Engineer: The target is a Zn-dependent hydrolase from Bacillota, possibly just one domain of it: MIVVVSINMKEFKIAAGPDIISRGFVYMRESGDLISEAQVLISKHLEKVLERKTNQWSEIKNEITETLAPFLYERTKRRPMILPIIMEI

The starting antibody Fv, with its heavy chain (HC) and light chain (LC) each numbered sequentially, is: VH: EVQLQQSGGELAKPGASVKMSCKSSGYTFTSNQMHWAKQAAGAGLEWIGYIDPKKGFTAYNAAFKGKATLAADKSSSTAYMAAAALTSEDSAVYYCARDERWYIQYWGQGTTLTVSS VL: DVLMTQAPLTLPVSLGDQASISCRSSQALSRSLGSDFLEWYLQKPGQSPALLIYKASNRLSGVPDRFSGSGSGTDFTLKISRVEAEDLGVYYCFQDYLVHETFGGGTKLEIK

The two are predicted to dock like this:
């Protein structure tokens, strides 16, 4: 599962995304609610990390993984590999 | 001076639908997500769902999936909650509340919905 | 879903007493950042809820220091060191850890 997010490092805000790309784990049509809920959850927790005005991409990537993994386990009882991709703008 | 002004009380019959509004002022509407909550008379608070007005992302309490629909209109800085197939159990005060990332500080005044036969 | 259980459901007190309200979650409310995603709200009669405590122990600016929050993981406590008349109402804990945020069932603080 790939999570792509664009961050404005001047303002420390989410500029675009999170966009979630999943193949074979979650079908987009049948899982629209799951994807939308994951996007909400990642957004709200990532905004908390960005309030600290961090320049450490590892901290941002870890927050995405640590947010999404327990949510996916609670909903699907599975632990897919999560690949966060951060784009600076 | 953040303010959330909710629409006026509603009286509805069973089986009808309702759409209530939450108009924001004093901030950039798309900068914050919005919670919705229900409180029936004499009962506790029940979380309905969450909307990101910038992206349209939503999340719902499972108990309200199929009952409630959240929407946002950027041009009017207004969040909406619609409820369908009303029963007397939907009679409650409904709140909108602005997410402050770590907490909720700004609440609407509540919209009272009464469903009676 | 994260179940939030408050105790007691009703807490009768005399003015000036200490009050203690418990909130228990069905799973831990913390992440690697070390913060617990647990909040306390007071709803006075006829009013919208008002925030008191966030991150389990942080008072919102303007909240009197007689309110204190403690606990971590699954067990959380709100204490009022000296109850005043303005403290009466219903207290709710709230988890913001996972989507499907949940309120506790409420604790009504009232005069004996």
């Amino acid at each position: 599962m790939i999570v792509v997010v664009s961050i404005n490092m001047k303002e420390f805000k989410i500029a675009a995304g999170p966009d979630i790309i999943s193949r074979g784990f979650v079908y987009m049509r049948e899982s629209g609610d799951l994807i939308s809920e994951a996007q909400v959850l990642i957004s709200k927790h990532l905004e908390k990390v960005l309030e600290r005005k961090t320049n450490q991409w590892s901290e941002i990537k870890n927050e995405i993984t640590e947010t999404l993994a327990p949510f996916l386990y609670e909903r699907t009882k599975r632990r897919p590999m999560i690949l966060p991709i951060i784009m600076e703008i | 001076e953040v303010q959330l002004q909710q629409s006026g009380g509603e009286l509805a019959k069973p089986g009808a639908s309702v759409k209530m509004s939450c108009k924001s002022s004093g901030y950039t509407f798309t900068s914050n997500q919005m919670h919705w909550a229900k409180q029936a008379a004499g009962a506790g608070l029940e979380w309905i769902g969450y909307i990101d007005p910038k992206k349209g992302f939503t999340a719902y309490n499972a108990a309200f999936k199929g009952k409630a629909t959240l929407a946002a209109d950027k041009s009017s800085s207004t969040a909406y909650m619609a409820a369908a197939a009303l029963t007397s159990e939907d009679s409650a005060v409904y709140y909108c509340a602005r997410d402050e990332r770590w907490y909720i500080q700004y609440w609407g005044q509540g919209t009272t919905l009464t469903v009676s036969s | 879903d994260v179940l939030m259980t408050q105790a007691p459901l009703t807490l009768p007190v005399s003015l000036g007493d200490q009050a203690s309200i418990s909130c228990r979650s069905s799973q831990a409310l913390s992440r690697s950042l070390g913060s617990d995603f647990l909040e306390w709200y007071l709803q006075k009669p006829g009013q919208s809820p008002a925030l008191l405590i966030y991150k389990a122990s942080n008072r919102l600016s303007g909240v009197p220091d007689r309110f204190s929050g403690s606990g971590s993981g699954t067990d959380f406590t709100l204490k009022i060191s000296r109850v005043e008349a303005e403290d009466l109402g219903v207290y709710y804990c709230f988890q913001d850890y996972l989507v499907h945020e949940t309120f506790g069932g409420g604790t009504k603080l009232e005069i004996k």

Analyst: All structures and effects here are computed, and none is measured by experiment.

Engineer: Does LC D96E/Y97R, in CDR-L3, improve predicted binding to the target?

Analyst: No, it's roughly neutral, so the parent sequence stays. LC E96 keeps the aspartate's salt bridges to target K44 and K48, and LC R97 keeps the backbone hydrogen bond to target H45. Preserving the charge and a bond that needs no particular side chain probably explains the tie.

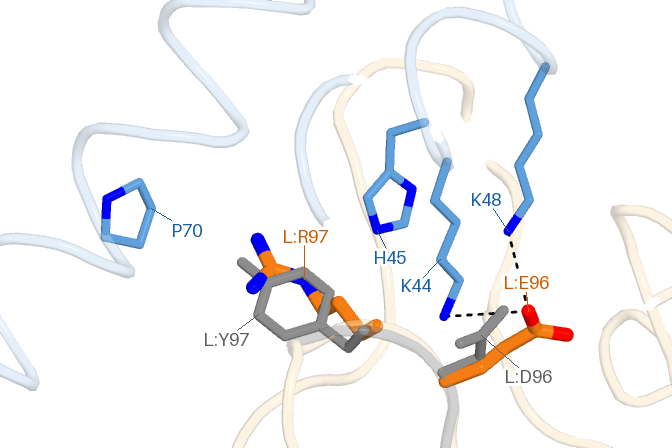
LC D96E/Y97R near target K44, H45, K48 and P70, with old side chains gray, new ones orange and target residues blue. In every panel, a dashed line is a polar contact in that particular model; only those that persist from model to model count as bonds in the text.

Engineer: Does HC R101D with LC D96G/E101Q, in the CDR3 loops, leave predicted affinity intact?

Analyst: No, it drops sharply. In the parent, LC D96 pairs with target K44 and K48, LC E101 pairs with K44, and HC R101 lies against target E47. The candidate has no reliable pose, but removing acids from the lysines while placing one beside a glutamate plausibly spoils the charge match.

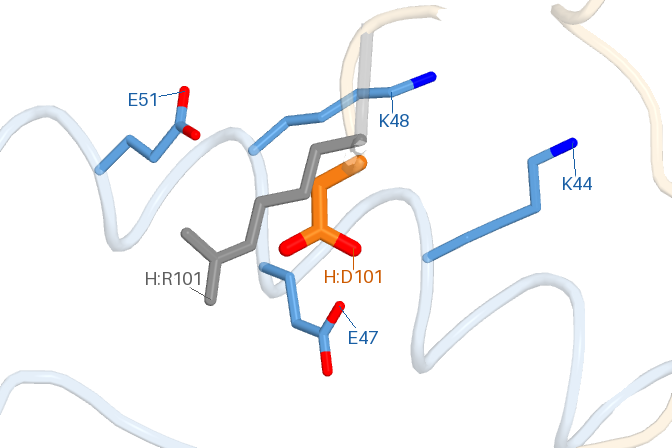
HC R101D, laid onto the parent's pose, near target K44, E47, K48 and E51.

Engineer: How would HC R101F with LC L98W, in the same loops, change the modelled interaction?

Analyst: It would weaken it. Phenylalanine removes the positive charge beside target E47, and tryptophan adds bulk where LC L98 only grazes target L41. Either could be responsible, and the pose is too uncertain to say which.

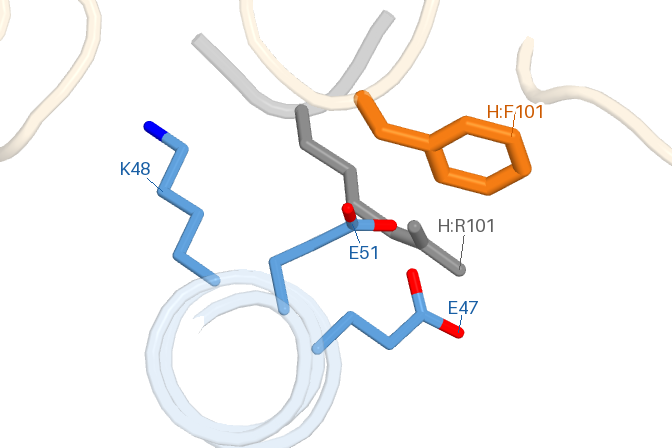
HC R101F near target E47, K48 and E51.

Engineer: What does LC L33W, in CDR-L1, do to predicted affinity?

Analyst: It raises it, and this candidate becomes the parent sequence. The leucine only skims target V49, R52, E59 and E63, whereas tryptophan hydrogen bonds to E63. Its larger ring carries an NH donor, which likely suits this partly acidic patch.

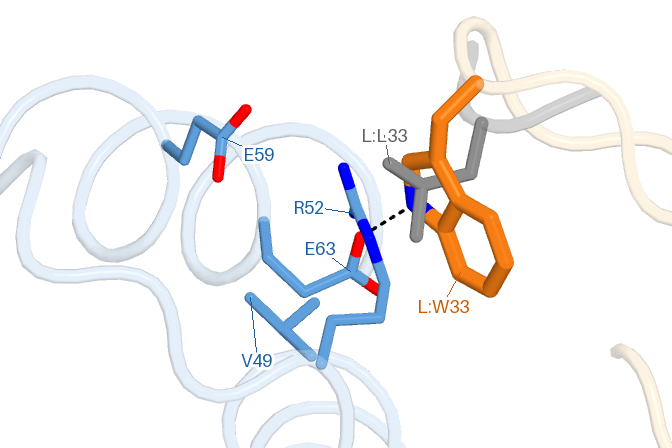
LC L33W near target V49, R52, E59 and E63.

Engineer: Is HC Q33Y/F57L, in CDR-H1 and CDR-H2, bad news for predicted binding?

Analyst: No, it's good news, and both substitutions carry forward. HC Q33 hardly reaches the target, while tyrosine rests against target K44. HC L57 keeps the phenylalanine's contact with target V40 but gives up Q39. HC D99 also gains a salt bridge to K44. Better engagement of that lysine may be the benefit, though neither substitution can be credited alone.

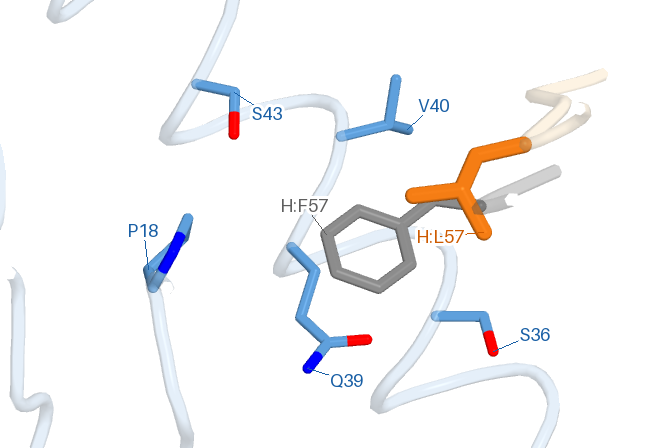
HC F57L near target P18, S36, Q39, V40 and S43.

Engineer: Does HC D99S, in CDR-H3, bring about stronger predicted binding than the parent sequence has?

Analyst: No, binding weakens greatly in the model. The salt bridge to target K44 disappears, and serine finds no lasting contact. HC R101 also loses its packing against target E47 and K48, so the aspartate may both pair with the lysine and help position the loop.

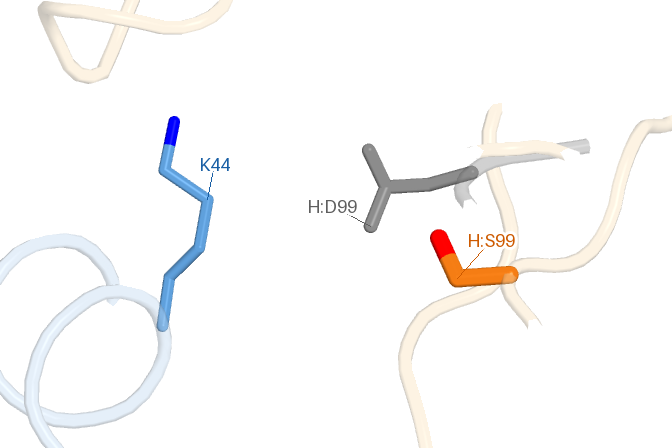
HC D99S near target K44.

Engineer: Does HC W102H in CDR-H3, with LC R31H in CDR-L1, improve predicted binding?

Analyst: No, it makes it much worse. HC H102 still touches target K48 and hydrogen bonds to E51, as tryptophan does. LC R31 hydrogen bonds to target H45 and T67 and forms a salt bridge with E63, while histidine contacts only E63. That shrunken network is a likely cause, but the HC substitution may contribute.

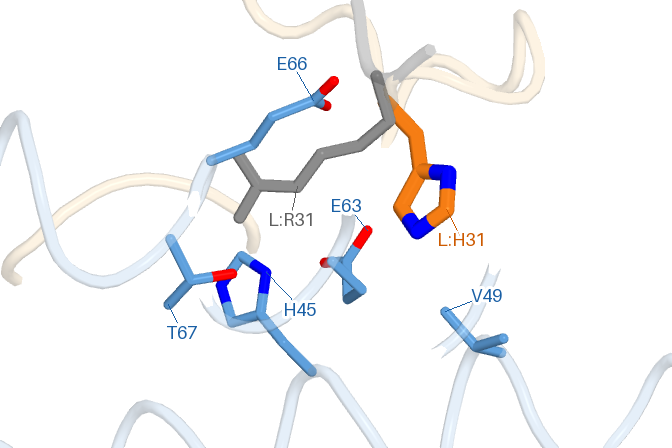
LC R31H near target H45, V49, E63, E66 and T67.

Engineer: Does LC R31S on its own leave predicted affinity intact?

Analyst: No, it drops. Serine holds none of the arginine's contacts with target H45, E63 and T67, and neighboring LC S32 trades its bonds to target E66 for a bond to E63. A small polar group apparently lacks the reach and charge needed here.

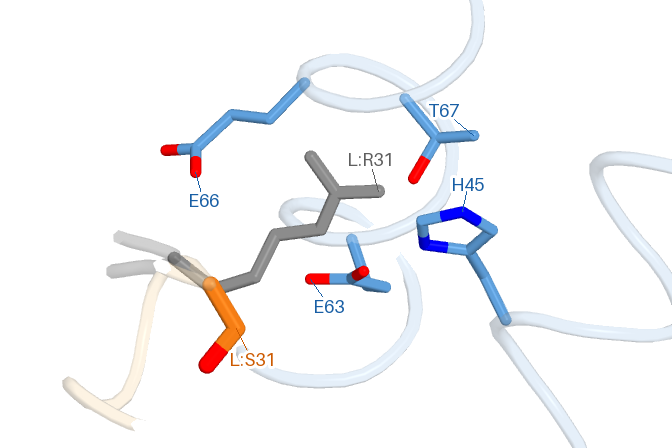
LC R31S near target H45, E63, E66 and T67.

Engineer: How would LC R31F change the modelled interaction?

Analyst: It would weaken it. The ring lies against target H45, K48 and E63, but cannot make the arginine's hydrogen bonds or salt bridge. This suggests that filling the space is not enough.

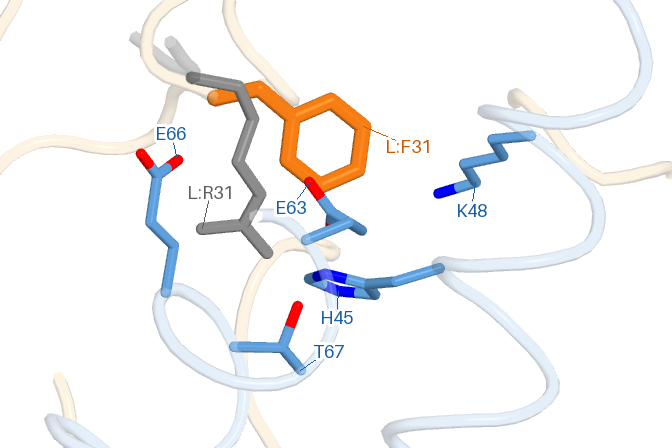
LC R31F near target H45, K48, E63, E66 and T67.

Engineer: What does HC Y50D/D52G, in CDR-H2, do to predicted affinity?

Analyst: It reduces it. HC D50 gains a salt bridge to target K44, but loses the tyrosine's packing against V40 and K44. Glycine at HC 52 gives up a faint contact with V40. The lysine already has acidic partners, so another may be worth less than an aromatic cover, though the glycine could also loosen the loop.

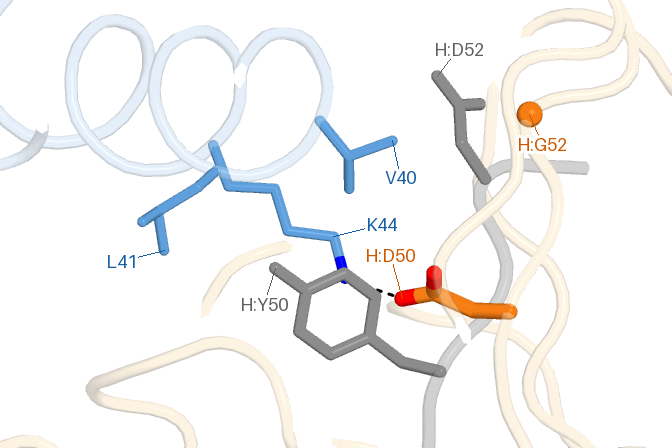
HC Y50D/D52G near target V40, L41 and K44.

Engineer: Is LC V99L, in CDR-L3, bad news for predicted binding?

Analyst: No, it's neither good nor bad, and valine stays. Both side chains sit against target L41 and F71, and leucine also reaches E37. This hydrophobic patch seems to accept either, with no clear reward for the extra length.

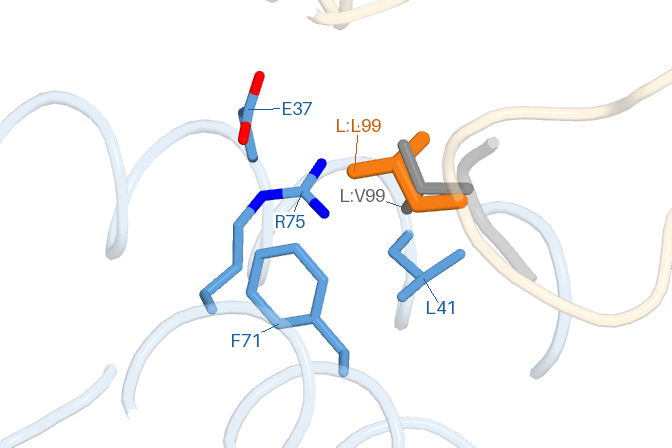
LC V99L near target E37, L41, F71 and R75.

Engineer: Does HC A59H, in CDR-H2, bring about stronger predicted binding than the parent sequence has?

Analyst: Yes, stronger binding is predicted, making this the new parent. Alanine simply touches target E37, while histidine hydrogen bonds to it and packs against target F71. A polar ring plausibly suits a spot between an acid and an aromatic residue. Elsewhere, LC R31 gains a salt bridge to target E66 as LC S32 lets go of it.

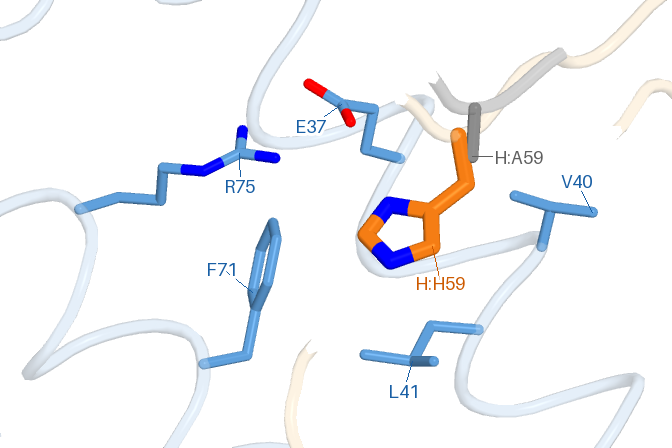
HC A59H near target E37, V40, L41, F71 and R75.

Engineer: Does HC Y33R/T58I with LC V99T, across CDR-H1, CDR-H2 and CDR-L3, improve predicted binding?

Analyst: No, it makes it far worse. HC Y33 by now packs against target K44 and E47 and hydrogen bonds to E47. Arginine forms a salt bridge with E47 but brings positive charge against K44. HC 58 remains marginal, and LC T99 gains a hydrogen bond to target E74 while leaving P70. The backbone of HC Y60 loses its bonds to target E37 and R75. Those losses and the like charges may outweigh the new polar contacts.

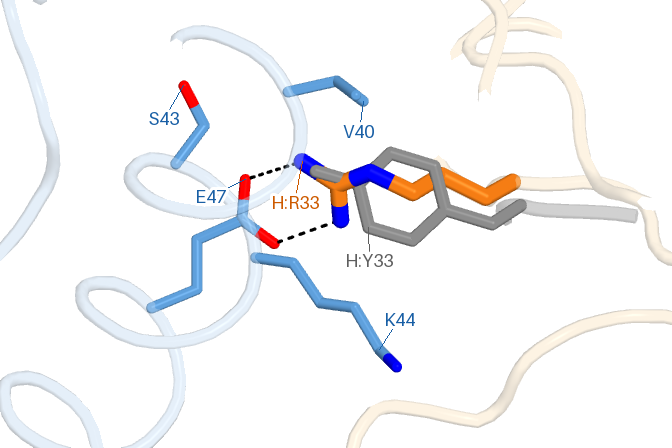
HC Y33R near target V40, S43, K44 and E47.

Engineer: Does HC Y33S with LC W33H/Y97H, across CDR-H1, CDR-L1 and CDR-L3, leave predicted affinity intact?

Analyst: No, it falls steeply. HC S33 loses hold of target K44 and E47, and the salt bridge from HC D99 to K44 goes too. LC H33 keeps its contacts with target R52 and E63, but not the tryptophan's packing on K48 and V49. LC H97 only brushes target H45, which the tyrosine packs against and binds through its backbone. Smaller side chains probably leave too much surface uncovered, though their shares of the loss are unclear.

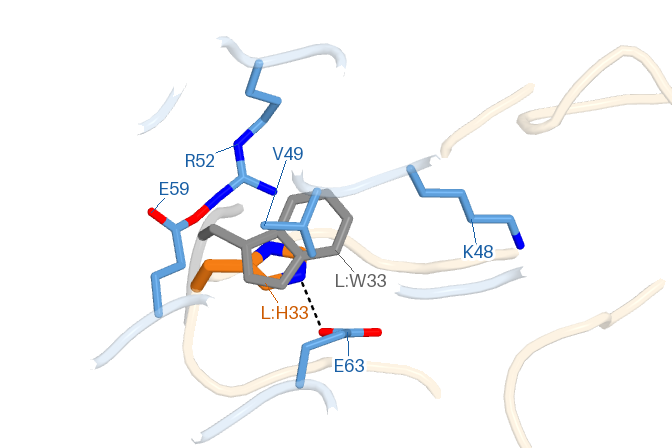
LC W33H near target K48, V49, R52, E59 and E63.

Engineer: How would HC T58A/H59A in CDR-H2, with LC Y97I in CDR-L3, change the modelled interaction?

Analyst: It would strengthen it, and this candidate becomes the parent. HC 58 stays at the margin. HC 59, alanine again, exchanges target E37 and F71 for packing on L41, and LC I97 loses the tyrosine's grip on target H45. These local changes don't explain the gain. A small shift in fit might, since HC R101 gains a salt bridge to target E47, LC W33 packs against E63 and LC V99 reaches T67.

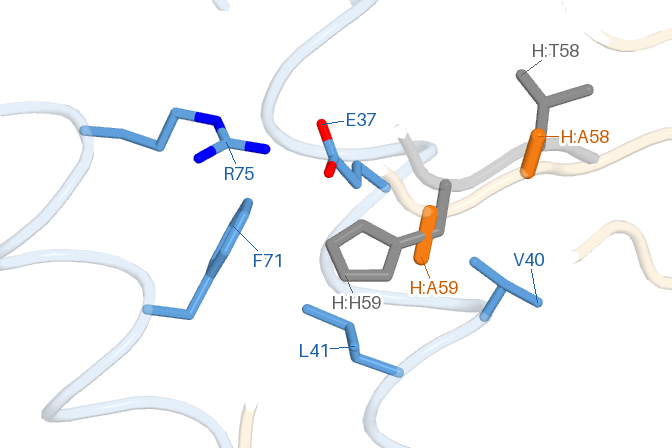
HC T58A/H59A near target E37, V40, L41, F71 and R75.

Engineer: What does LC R31Y, in CDR-L1, do to predicted affinity?

Analyst: It reduces it greatly. The arginine here forms salt bridges with target E63 and E66 and hydrogen bonds to H45 and T67. Tyrosine only grazes H45, E63 and E66. Its hydroxyl apparently cannot replace a flexible, positively charged group.

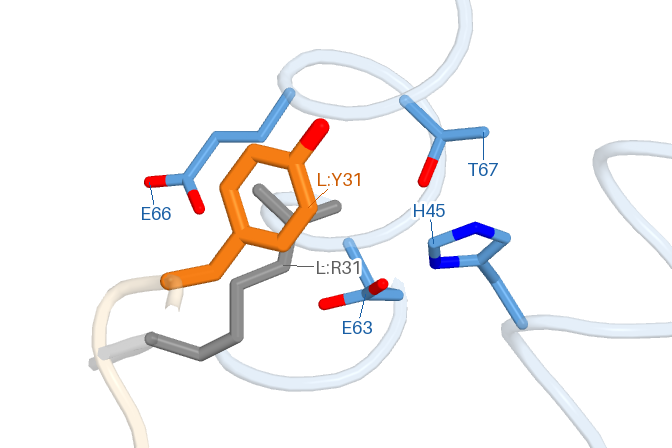
LC R31Y near target H45, E63, E66 and T67.

Engineer: Which candidate is best overall?

Analyst: The one carrying HC Q33Y/F57L/T58A and LC L33W/Y97I, with HC 59 back at alanine. It has a confidently modelled interface and is predicted to bind far better than the start: VH: EVQLQQSGGELAKPGASVKMSCKSSGYTFTSNYMHWAKQAAGAGLEWIGYIDPKKGLAAYNAAFKGKATLAADKSSSTAYMAAAALTSEDSAVYYCARDERWYIQYWGQGTTLTVSS VL: DVLMTQAPLTLPVSLGDQASISCRSSQALSRSWGSDFLEWYLQKPGQSPALLIYKASNRLSGVPDRFSGSGSGTDFTLKISRVEAEDLGVYYCFQDILVHETFGGGTKLEIK

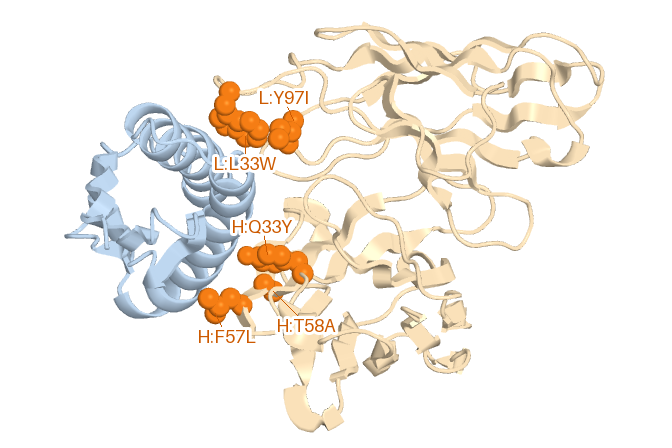
The final complex, with the target pale blue, the binder pale orange and side chains that differ from the start as orange spheres.

Engineer: What does this target want from a binder?

Analyst: The predictions favor matching the charges along its helices. Target K44 and K48 take acids at HC 99, LC 96 and LC 101. Arginine at HC 101 meets target E47 and E51, and arginine at LC 31 meets E63 and E66 while bonding to H45 and T67. Single substitutions support HC D99 and LC R31 most directly.

They also favor large aromatics around those charges: HC Y33 and Y50 against target K44, HC W102 against K48 and E51, and LC W33 across V49, R52 and E63. Modest hydrophobic side chains suit HC 57 by target V40 and LC 99 by P70 and F71. HC 59 and LC 97 appear to depend on their surroundings.

They argue against removing the acids that face the lysines, replacing LC R31 with a small or aromatic residue, and shrinking the interface aromatics or trading them for charges, even when a new salt bridge appears.